Interviewer: The target is the tail terminator from an unclassified Sphingomonas, or possibly one domain of it.

Target sequence: MSKRTNVLFALRDLFANALTDMQVEVIGLDGSEAAPTRPRAAGRMLIATGDPGEPQVDLSPLAYNYDHGIPVALMLFGDVGEDGFVETFDRISDAINGDRTLGGRCDWCEPTAPTTEGEFTENGAVVGRSAEFFVVASYVTASPLS

Starting binder: MENLSPLEKAKLFSEMVDEILEYLKENASKMTEEELEEIAEEIDEFVEELGKELRKEVDPSTFALIYVNLLGRADLIHEKIDEIVEEYKKNN

The predicted pose of the binder on its target:
Amino acid sequence: MSKRTNVLFALRDLFANALTDMQVEVIGLDGSEAAPTRPRAAGRMLIATGDPGEPQVDLSPLAYNYDHGIPVALMLFGDVGEDGFVETFDRISDAINGDRTLGGRCDWCEPTAPTTEGEFTENGAVVGRSAEFFVVASYVTASPLS
Amino acid sequence: MENLSPLEKAKLFSEMVDEILEYLKENASKMTEEELEEIAEEIDEFVEELGKELRKEVDPSTFALIYVNLLGRADLIHEKIDEIVEEYKKNN
């Protein structure tokens, strides 16, 4: 398993443990991302693979340094106002503060400020709301293919 | 829907959720549990295939946001179906 894939699954595990009332999944790898949860969870979080970007290359010794922006999207069900993500983001922030290296799989991870993207309505009433942020994971590989 | 882009399909599905929920409400008494589960499976298949198309069309952050909204809407439809099935069991 590549280092970038290990980082993604470690991030999923971190958030799933912090957000036990939510369904947390990595998307864009193998496996189904479409299965509903019964009963419905309080929300969903999707962690996309993102793009590691161009590495900063060291030459003595040879090393590839990445600042990998990992998109994270979430949906909370219910009549969630613009402030409705506060508790969820507090739990996310606490989880990241408690494990900035993702169990030693990266050198550092740092969240970005979230954006609230939209309302989810049913018959004119808000029944959910979505948001997105990024986790920037900094890690080093011996090869772009690792 | 064959002539629609994946983004147009996602928008149309989002707009149709109220119609799907109302259809289920109005026709619940005329539907078997098997028929309700078939609707749930069709929704899942539609969302899964649309997700595969979207992944090819948009960048990962746009995909994640759109797809979480599609899954949320599918969850509401599933919840409605489960409510209908449970109400039938209580009354019989």
């Amino acid at each position: 398993m590549s280092k970038r894939t290990n980082v993604l699954f470690a991030l999923r595990d971190l958030f799933a443990n912090a957000l036990t009332d939510m369904q947390v999944e990595v998307i864009g790898l193998d496996g189904s991302e479409a299965a509903p949860t019964r009963p419905r969870a309080a929300g969903r979080m999707l962690i996309a693979t993102g793009d590691p970007g161009e590495p900063q290359v060291d030459l003595s010794p040879l090393a590839y340094n990445y600042d990998h922006g990992i998109p994270v999207a979430l949906m909370l069900f219910g009549d969630v106002g613009e402030d409705g993500f506060v508790e969820t983001f507090d739990r996310i922030s606490d989880a990241i503060n408690g494990d900035r290296t993702l169990g030693g799989r990266c050198d550092w991870c740092e969240p970005t400020a979230p954006t609230t993207e939209g309302e989810f309505t049913e018959n004119g009433a808000v029944v959910g709301r979505s948001a997105e942020f990024f986790v920037v994971a900094s890690y080093v590989t011996a090869s772009p293919l690792s | 829907m064959e002539n629609l882009s994946p983004l147009e399909k996602a928008k149309l599905f989002s707009e149709m959720v109220d119609e799907i929920l109302e259809y289920l409400k109005e026709n619940a008494s005329k539907m078997t549990e098997e028929e309700l589960e078939e609707i749930a499976e069709e929704i899942d298949e539609f969302v899964e295939e649309l997700g595969k198309e979207l992944r090819k069309e948009v960048d990962p952050s746009t995909f994640a946001l759109i797809y979480v909204n599609l899954l949320g809407r599918a969850d509401l439809i599933h919840e409605k179906i489960d409510e209908i099935v449970e109400e039938y069991k209580k009354n019989n």

Designer: Every structure and outcome here is predicted by a model, and none is measured.

Interviewer: The first candidate changes the binder's lysine 25 to arginine and leucine 76 to methionine. What do you expect that to do to binding?

Designer: Probably weaken it greatly, so the starting design remains the baseline. Position 25, in helix 1, makes no steady contact either way. In helix 3, Met76 leaves the target's Phe77 for Phe120 and Val127. The binder shifts and loses packing on the target's Ile27, Gly28 and Gly50, which may explain the drop.

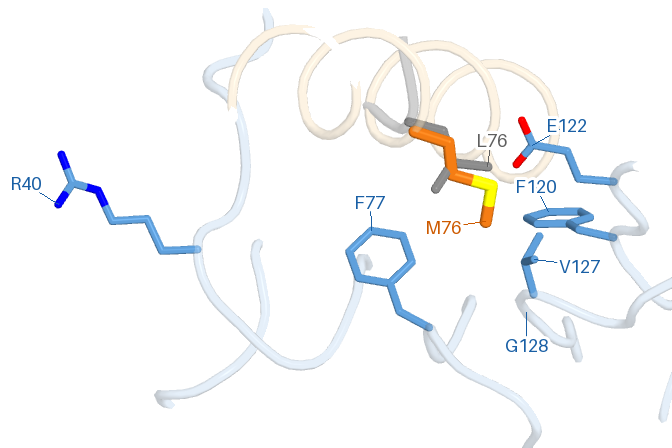
Leucine 76 to methionine near the target's Phe77, Phe120 and Val127, with the old side chain gray, the new one orange and target residues blue. In every panel, a dashed line is a polar contact in that particular model; the text counts only contacts that most of the models share.

Interviewer: True or false: glutamate 22 to asparagine, serine 61 to methionine and tyrosine 67 to phenylalanine would together outperform the baseline.

Designer: True in the prediction, and this becomes the baseline. Ser61, early in helix 3, touches the target's Pro71 and Phe134; the longer, nonpolar methionine also reaches Glu132 and Phe133. That may help, though it isn't tested alone. Asn22 only grazes the target's Asn123, and Phe67 keeps the tyrosine's contacts with target residues Glu33 and Leu46.

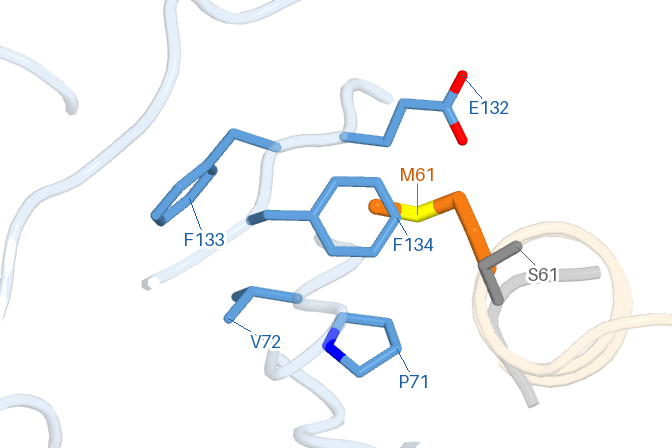
Serine 61 to methionine beside the target's Pro71, Glu132, Phe133 and Phe134.

Interviewer: How do aspartate 59 to methionine and alanine 64 to valine alter recognition of the target?

Designer: Predicted recognition worsens. Position 59, in a binder loop, stays out of contact. In helix 3, Val64 presses on the target's Leu46, Ala48 and Ala73, which alanine only brushes. Packing on the target's Asn123, Glu33 and Arg38 is lost elsewhere, so the extra bulk may disturb how the helix sits.

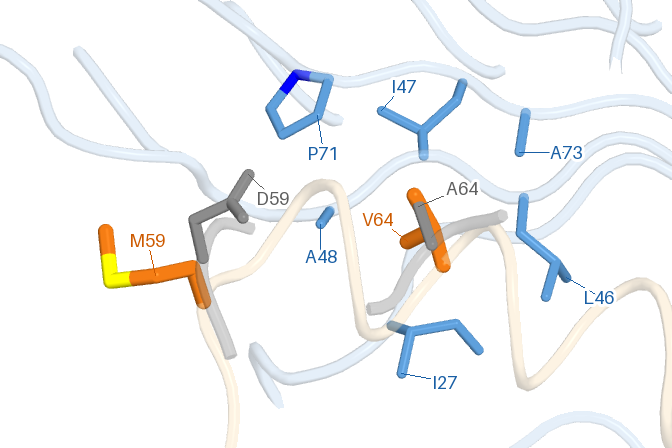
Alanine 64 to valine and aspartate 59 to methionine, with the target's Leu46, Ala48 and Ala73.

Interviewer: Do alanine 64 to glycine, arginine 73 to serine and aspartate 82 to alanine leave binding better or worse?

Designer: Far worse, as modelled. Ser73 keeps little of arginine's packing on the target's Phe120, and Ala82, late in helix 3, gives up a salt bridge to the target's Arg38. Glycine also tends to destabilise helices. Any of these could contribute.

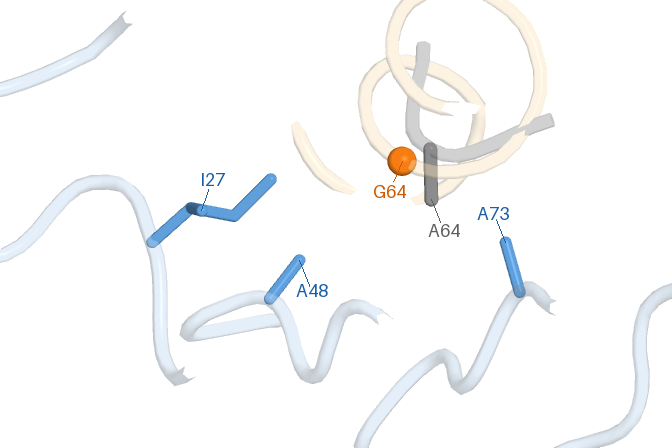
Alanine 64 to glycine near the target's Ile27, Ala48 and Ala73.

Interviewer: In what direction, if any, would glutamate 48 to lysine with aspartate 82 to glutamate move binding?

Designer: Downward, by prediction. Lys48, in helix 2, merely skims the target's Ala34. Glu82 keeps the negative charge but lies against the target's Pro39 and loses the Arg38 salt bridge, suggesting that length matters as well as charge.

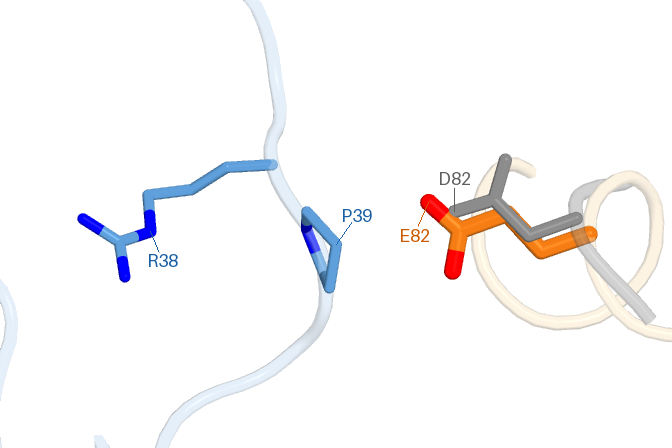
Aspartate 82 to glutamate beside the target's Arg38 and Pro39.

Interviewer: Which way do aspartate 18 to serine, leucine 65 to threonine and aspartate 75 to alanine push binding?

Designer: Sharply downward in the model, which cannot place this binder reliably. In the baseline, Asp18 in helix 1 hydrogen-bonds to the backbone of the target's Asn123. From helix 3, Leu65 rests on the target's Glu117 and Asp75 forms a salt bridge with its Arg44. All those side chains change at once, so the cause is unresolved.

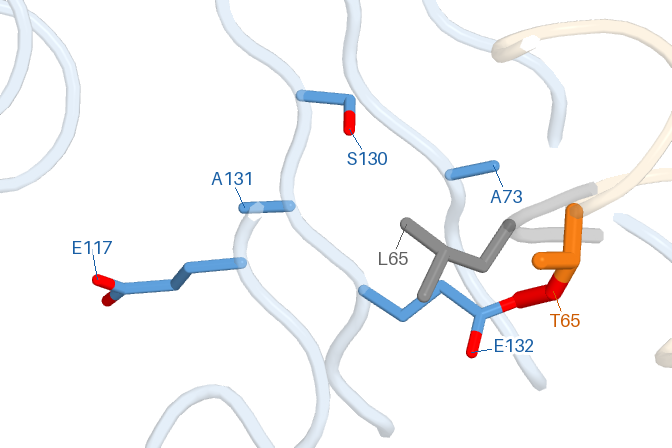
Leucine 65 to threonine near the target's Glu117, Ser130 and Glu132.

Interviewer: What would you expect from arginine 55 to asparagine with leucine 76 to methionine?

Designer: Probably weaker binding. Arg55, in helix 2, only brushes the target, and asparagine touches it even less. Met76 again trades the target's Phe77 for Phe120 and Val127, plus Glu122. Nearby binder residues lose packing on the target's Pro36 and Arg40, perhaps because this end of helix 3 sits less snugly.

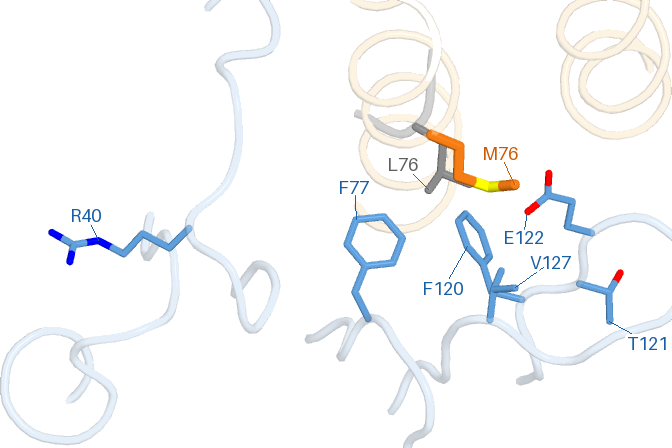
Leucine 76 to methionine among the target's Phe77, Phe120, Glu122 and Val127.

Interviewer: True or false: alanine 64 to lysine with glycine 72 to proline would beat the baseline.

Designer: False; it is predicted to fall far short, with no trustworthy bound arrangement. Both original residues are small and lie close to the target's strands, Gly72 by the target's Arg44, Met75 and Phe77. Lysine could bury a charge, and proline could kink helix 3.

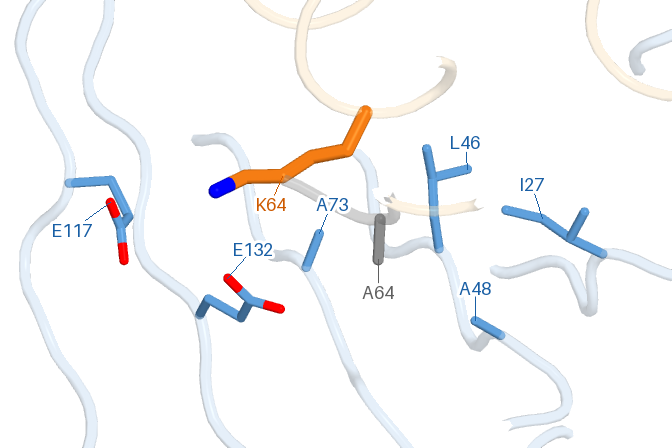
Alanine 64 to lysine near the target's Leu46, Ala48 and Ala73.

Interviewer: How does recognition change with alanine 64 to leucine and leucine 65 to asparagine?

Designer: It worsens in the prediction. Leu64 spreads over the target's strands, including Leu46, Ala48, Pro71 and Ala73, while Asn65 still meets the target's Glu117. But farther along, helix 3 loses packing on the target's Arg44, Arg40 and Phe77. As with valine, extra contact at 64 may cost contact elsewhere.

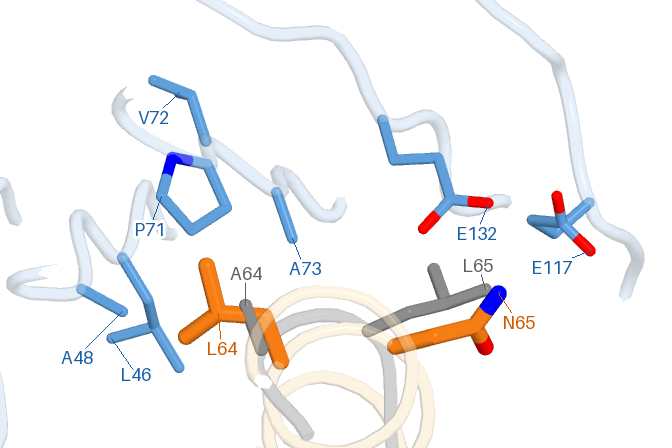
Alanine 64 to leucine and leucine 65 to asparagine, with the target's Leu46, Pro71, Ala73 and Glu117.

Interviewer: Is binding better or worse with aspartate 18 to glycine, valine 68 to alanine and glycine 72 to leucine?

Designer: Much worse, as computed. Val68, midway along helix 3, normally nestles against the target's Arg44, Leu46, Ala73, Leu74 and Met75. Alanine hardly reaches that patch, and Leu72, a turn away, takes it over as the binder shifts. Gly18 also loses the hydrogen bond to the target's Asn123. Filling the patch from another position apparently does not make up for these losses.

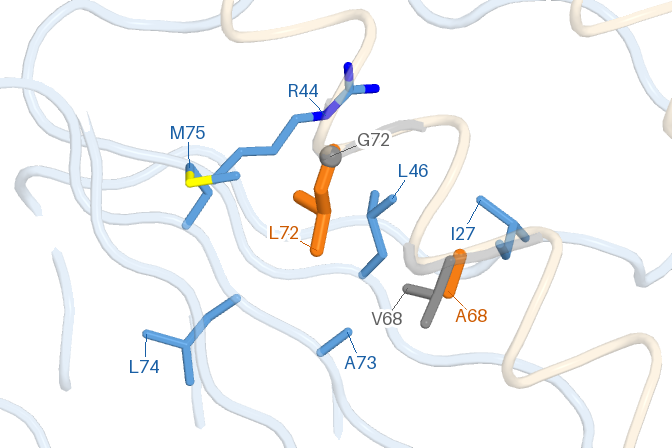
Valine 68 to alanine and glycine 72 to leucine by the target's Arg44, Leu46 and Met75, with the old binder laid onto the new pose.

Interviewer: Where would alanine 74 to methionine with leucine 76 to methionine move binding?

Designer: Upward, the model says, and both are carried into a new baseline. Ala74 has no steady contact, whereas Met74 reaches from helix 3 to the nonpolar ring of the target's Pro36. This time Met76 keeps the target's Phe77 while adding Val127. Since Met76 also appears in poorer candidates, its value may depend on its surroundings.

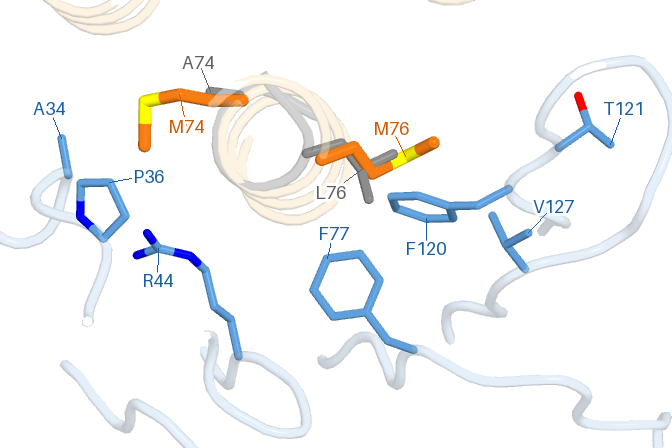
Alanine 74 to methionine and leucine 76 to methionine, with the target's Pro36, Phe77 and Val127.

Interviewer: In which direction do asparagine 69 to histidine and leucine 71 to valine, both in helix 3, push binding?

Designer: Downward, as predicted. His69 keeps asparagine's hydrogen bond to the target's Ser130 and its packing on Phe120, and adds contact with Met75. The shorter Val71 retains the target's Arg44 but loses Ala34 and Leu46. That lost packing is the likelier cause.

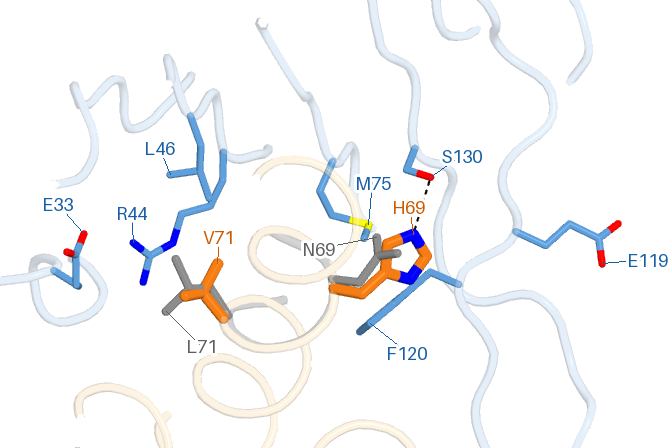
Asparagine 69 to histidine and leucine 71 to valine, with the target's Arg44, Leu46, Phe120 and Ser130.

Interviewer: What should alanine 64 to valine with valine 68 to threonine do to binding strength?

Designer: Probably weaken it severely; the model settles on no dependable complex. Threonine resembles valine in shape but brings a hydroxyl to the largely nonpolar patch around the target's Leu46 and Met75. Val64 may add crowding.

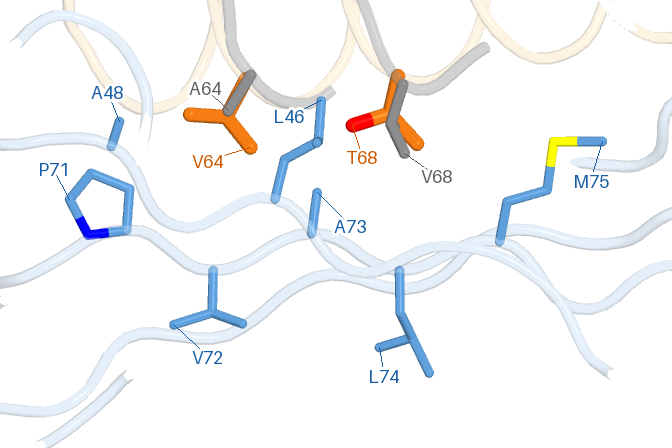
Valine 68 to threonine and alanine 64 to valine near the target's Leu46, Ala73 and Met75.

Interviewer: True or false: arginine 55 to asparagine with valine 68 to alanine would outdo the baseline.

Designer: False; it is expected to do far worse. Asn55 gives up only glancing contacts with the target's Ile27 and Gly28. Ala68 keeps just the target's Leu46 from valine's whole patch, which looks like the greater loss.

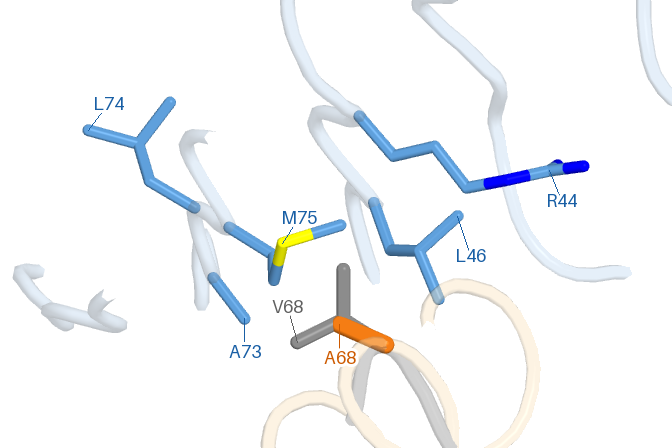
Valine 68 to alanine facing the target's Arg44, Leu46, Ala73 and Met75.

Interviewer: How do valine 68 to alanine and methionine 74 to leucine affect recognition?

Designer: Modelled recognition deteriorates badly, leaving no reliable placement to inspect. I suspect alanine underfills the central patch, and leucine may not replace methionine against the target's Pro36.

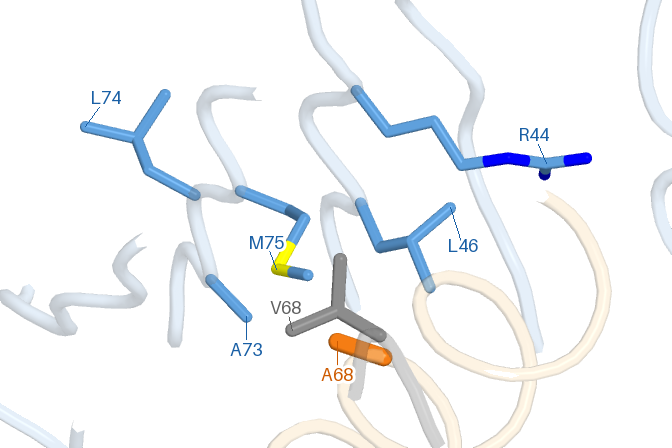
Valine 68 to alanine near the target's Leu46, Leu74 and Met75.

Interviewer: Do asparagine 69 to histidine and arginine 73 to tyrosine leave binding better or worse?

Designer: Better by prediction, so this is the new baseline. His69 keeps the hydrogen bond to the target's Ser130 and now packs on it too. Both new rings lie against the target's Phe120, as the old side chains do. The partners hardly change, so contacts alone don't explain the gain, though aromatic rings may suit that phenylalanine better.

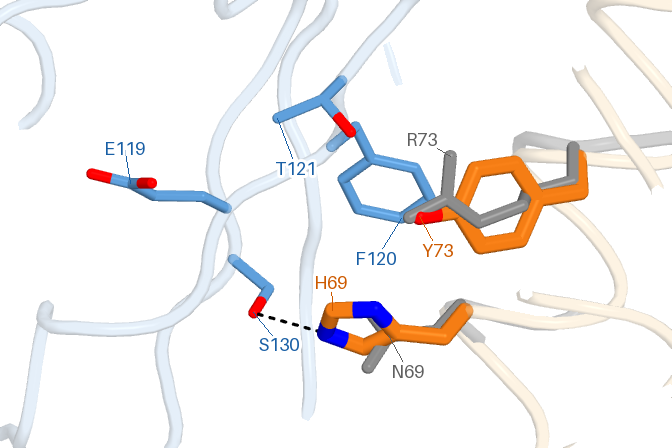
Asparagine 69 to histidine and arginine 73 to tyrosine beside the target's Phe120 and Ser130.

Interviewer: In what direction would asparagine 22 to glutamine with valine 68 to alanine move binding?

Designer: Steeply downward, as computed. Gln22 loses a faint touch on the target's Asn123, and Ala68 again holds only the target's Leu46. New contacts from the binder's Arg55 and Phe67 to the target's Gly28 and Ile27 apparently cannot compensate.

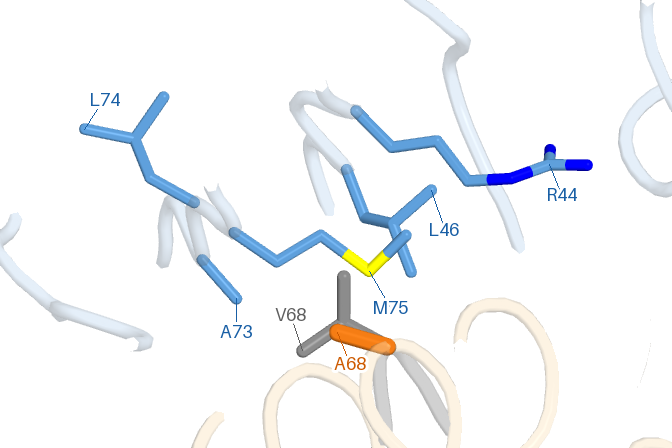
Valine 68 to alanine opposite the target's Arg44, Leu46, Ala73 and Met75.

Interviewer: Which way do aspartate 18 to glutamate, valine 68 to glutamate and tyrosine 73 to asparagine push binding?

Designer: Far downward in the prediction, with no credible docked position. Glu68 would put a charge into the mostly nonpolar patch, Asn73 removes a ring from the target's Phe120, and the longer Glu18 might miss the backbone of the target's Asn123.

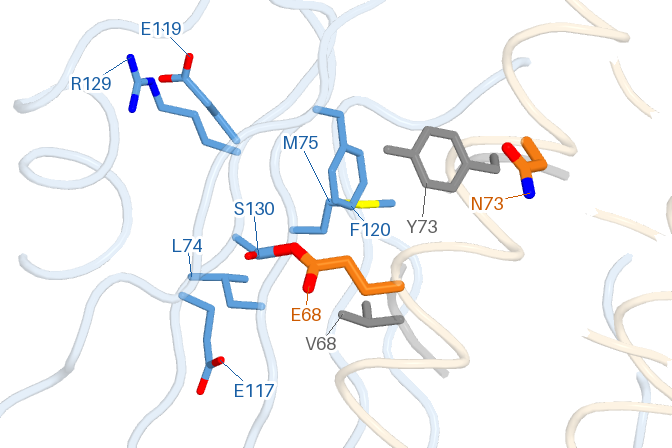
Valine 68 to glutamate and tyrosine 73 to asparagine, with the target's Leu74, Met75 and Phe120.

Interviewer: What do you expect arginine 55 to proline and methionine 61 to glutamine to do to binding?

Designer: Probably nothing much, so the baseline stays. Pro55 loses arginine's packing on the target's Ile27. Gln61 gives up the target's Phe133 but keeps Pro71, Glu132 and Phe134, and hydrogen-bonds to Glu132. A long polar side chain seems able to serve here too.

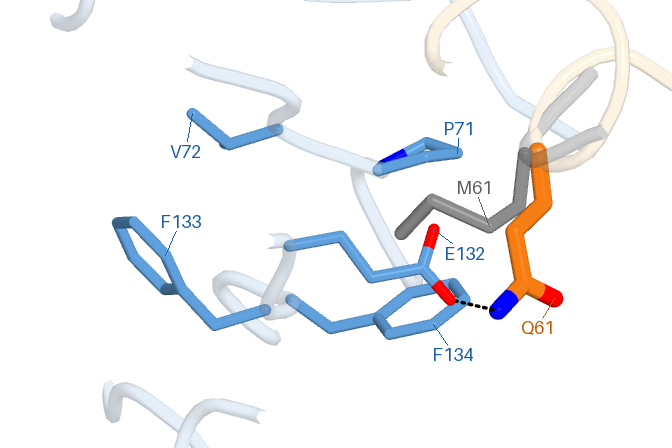
Methionine 61 to glutamine beside the target's Pro71, Glu132 and Phe134.

Interviewer: Which design is best overall?

Designer: The current baseline, predicted to bind far better than the start, with a confidently modelled interface. It carries Asn22, Met61, Phe67, His69, Tyr73, Met74 and Met76.

Final binder: MENLSPLEKAKLFSEMVDEILNYLKENASKMTEEELEEIAEEIDEFVEELGKELRKEVDPMTFALIFVHLLGYMDMIHEKIDEIVEEYKKNN

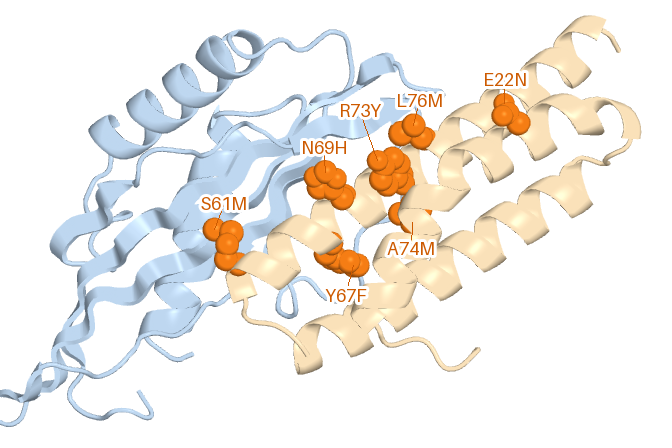
The whole final complex, with the target pale blue, the binder pale orange and the side chains that differ from the start as orange spheres.

Interviewer: What does this target want from a binder?

Designer: The predictions favor helix 3 lying along the target's strands, centred on Val68 against the target's Leu46, Ala73 and Met75. Every candidate with alanine, threonine or glutamate at 68 fares far worse, although each carries other mutations. Nearby, they favor keeping Ala64 and Gly72 small and Leu71 long enough to reach the target's Leu46.

Around that core, they favor a long side chain at 61 by the target's Phe134, and His69 with Tyr73 on its Phe120, the histidine hydrogen-bonding to its Ser130. Methionines at 74 and 76 together cover the target's Pro36, Phe77 and Val127. At the edges, the favored designs keep Asp75 and Asp82 paired with the target's Arg44 and Arg38, and Asp18 on its Asn123 backbone.

What the predictions suggest avoiding is a smaller or polar residue at 68, extra bulk at 64, glycine or proline introduced into helix 3, and added contacts that cost the helix its fit elsewhere.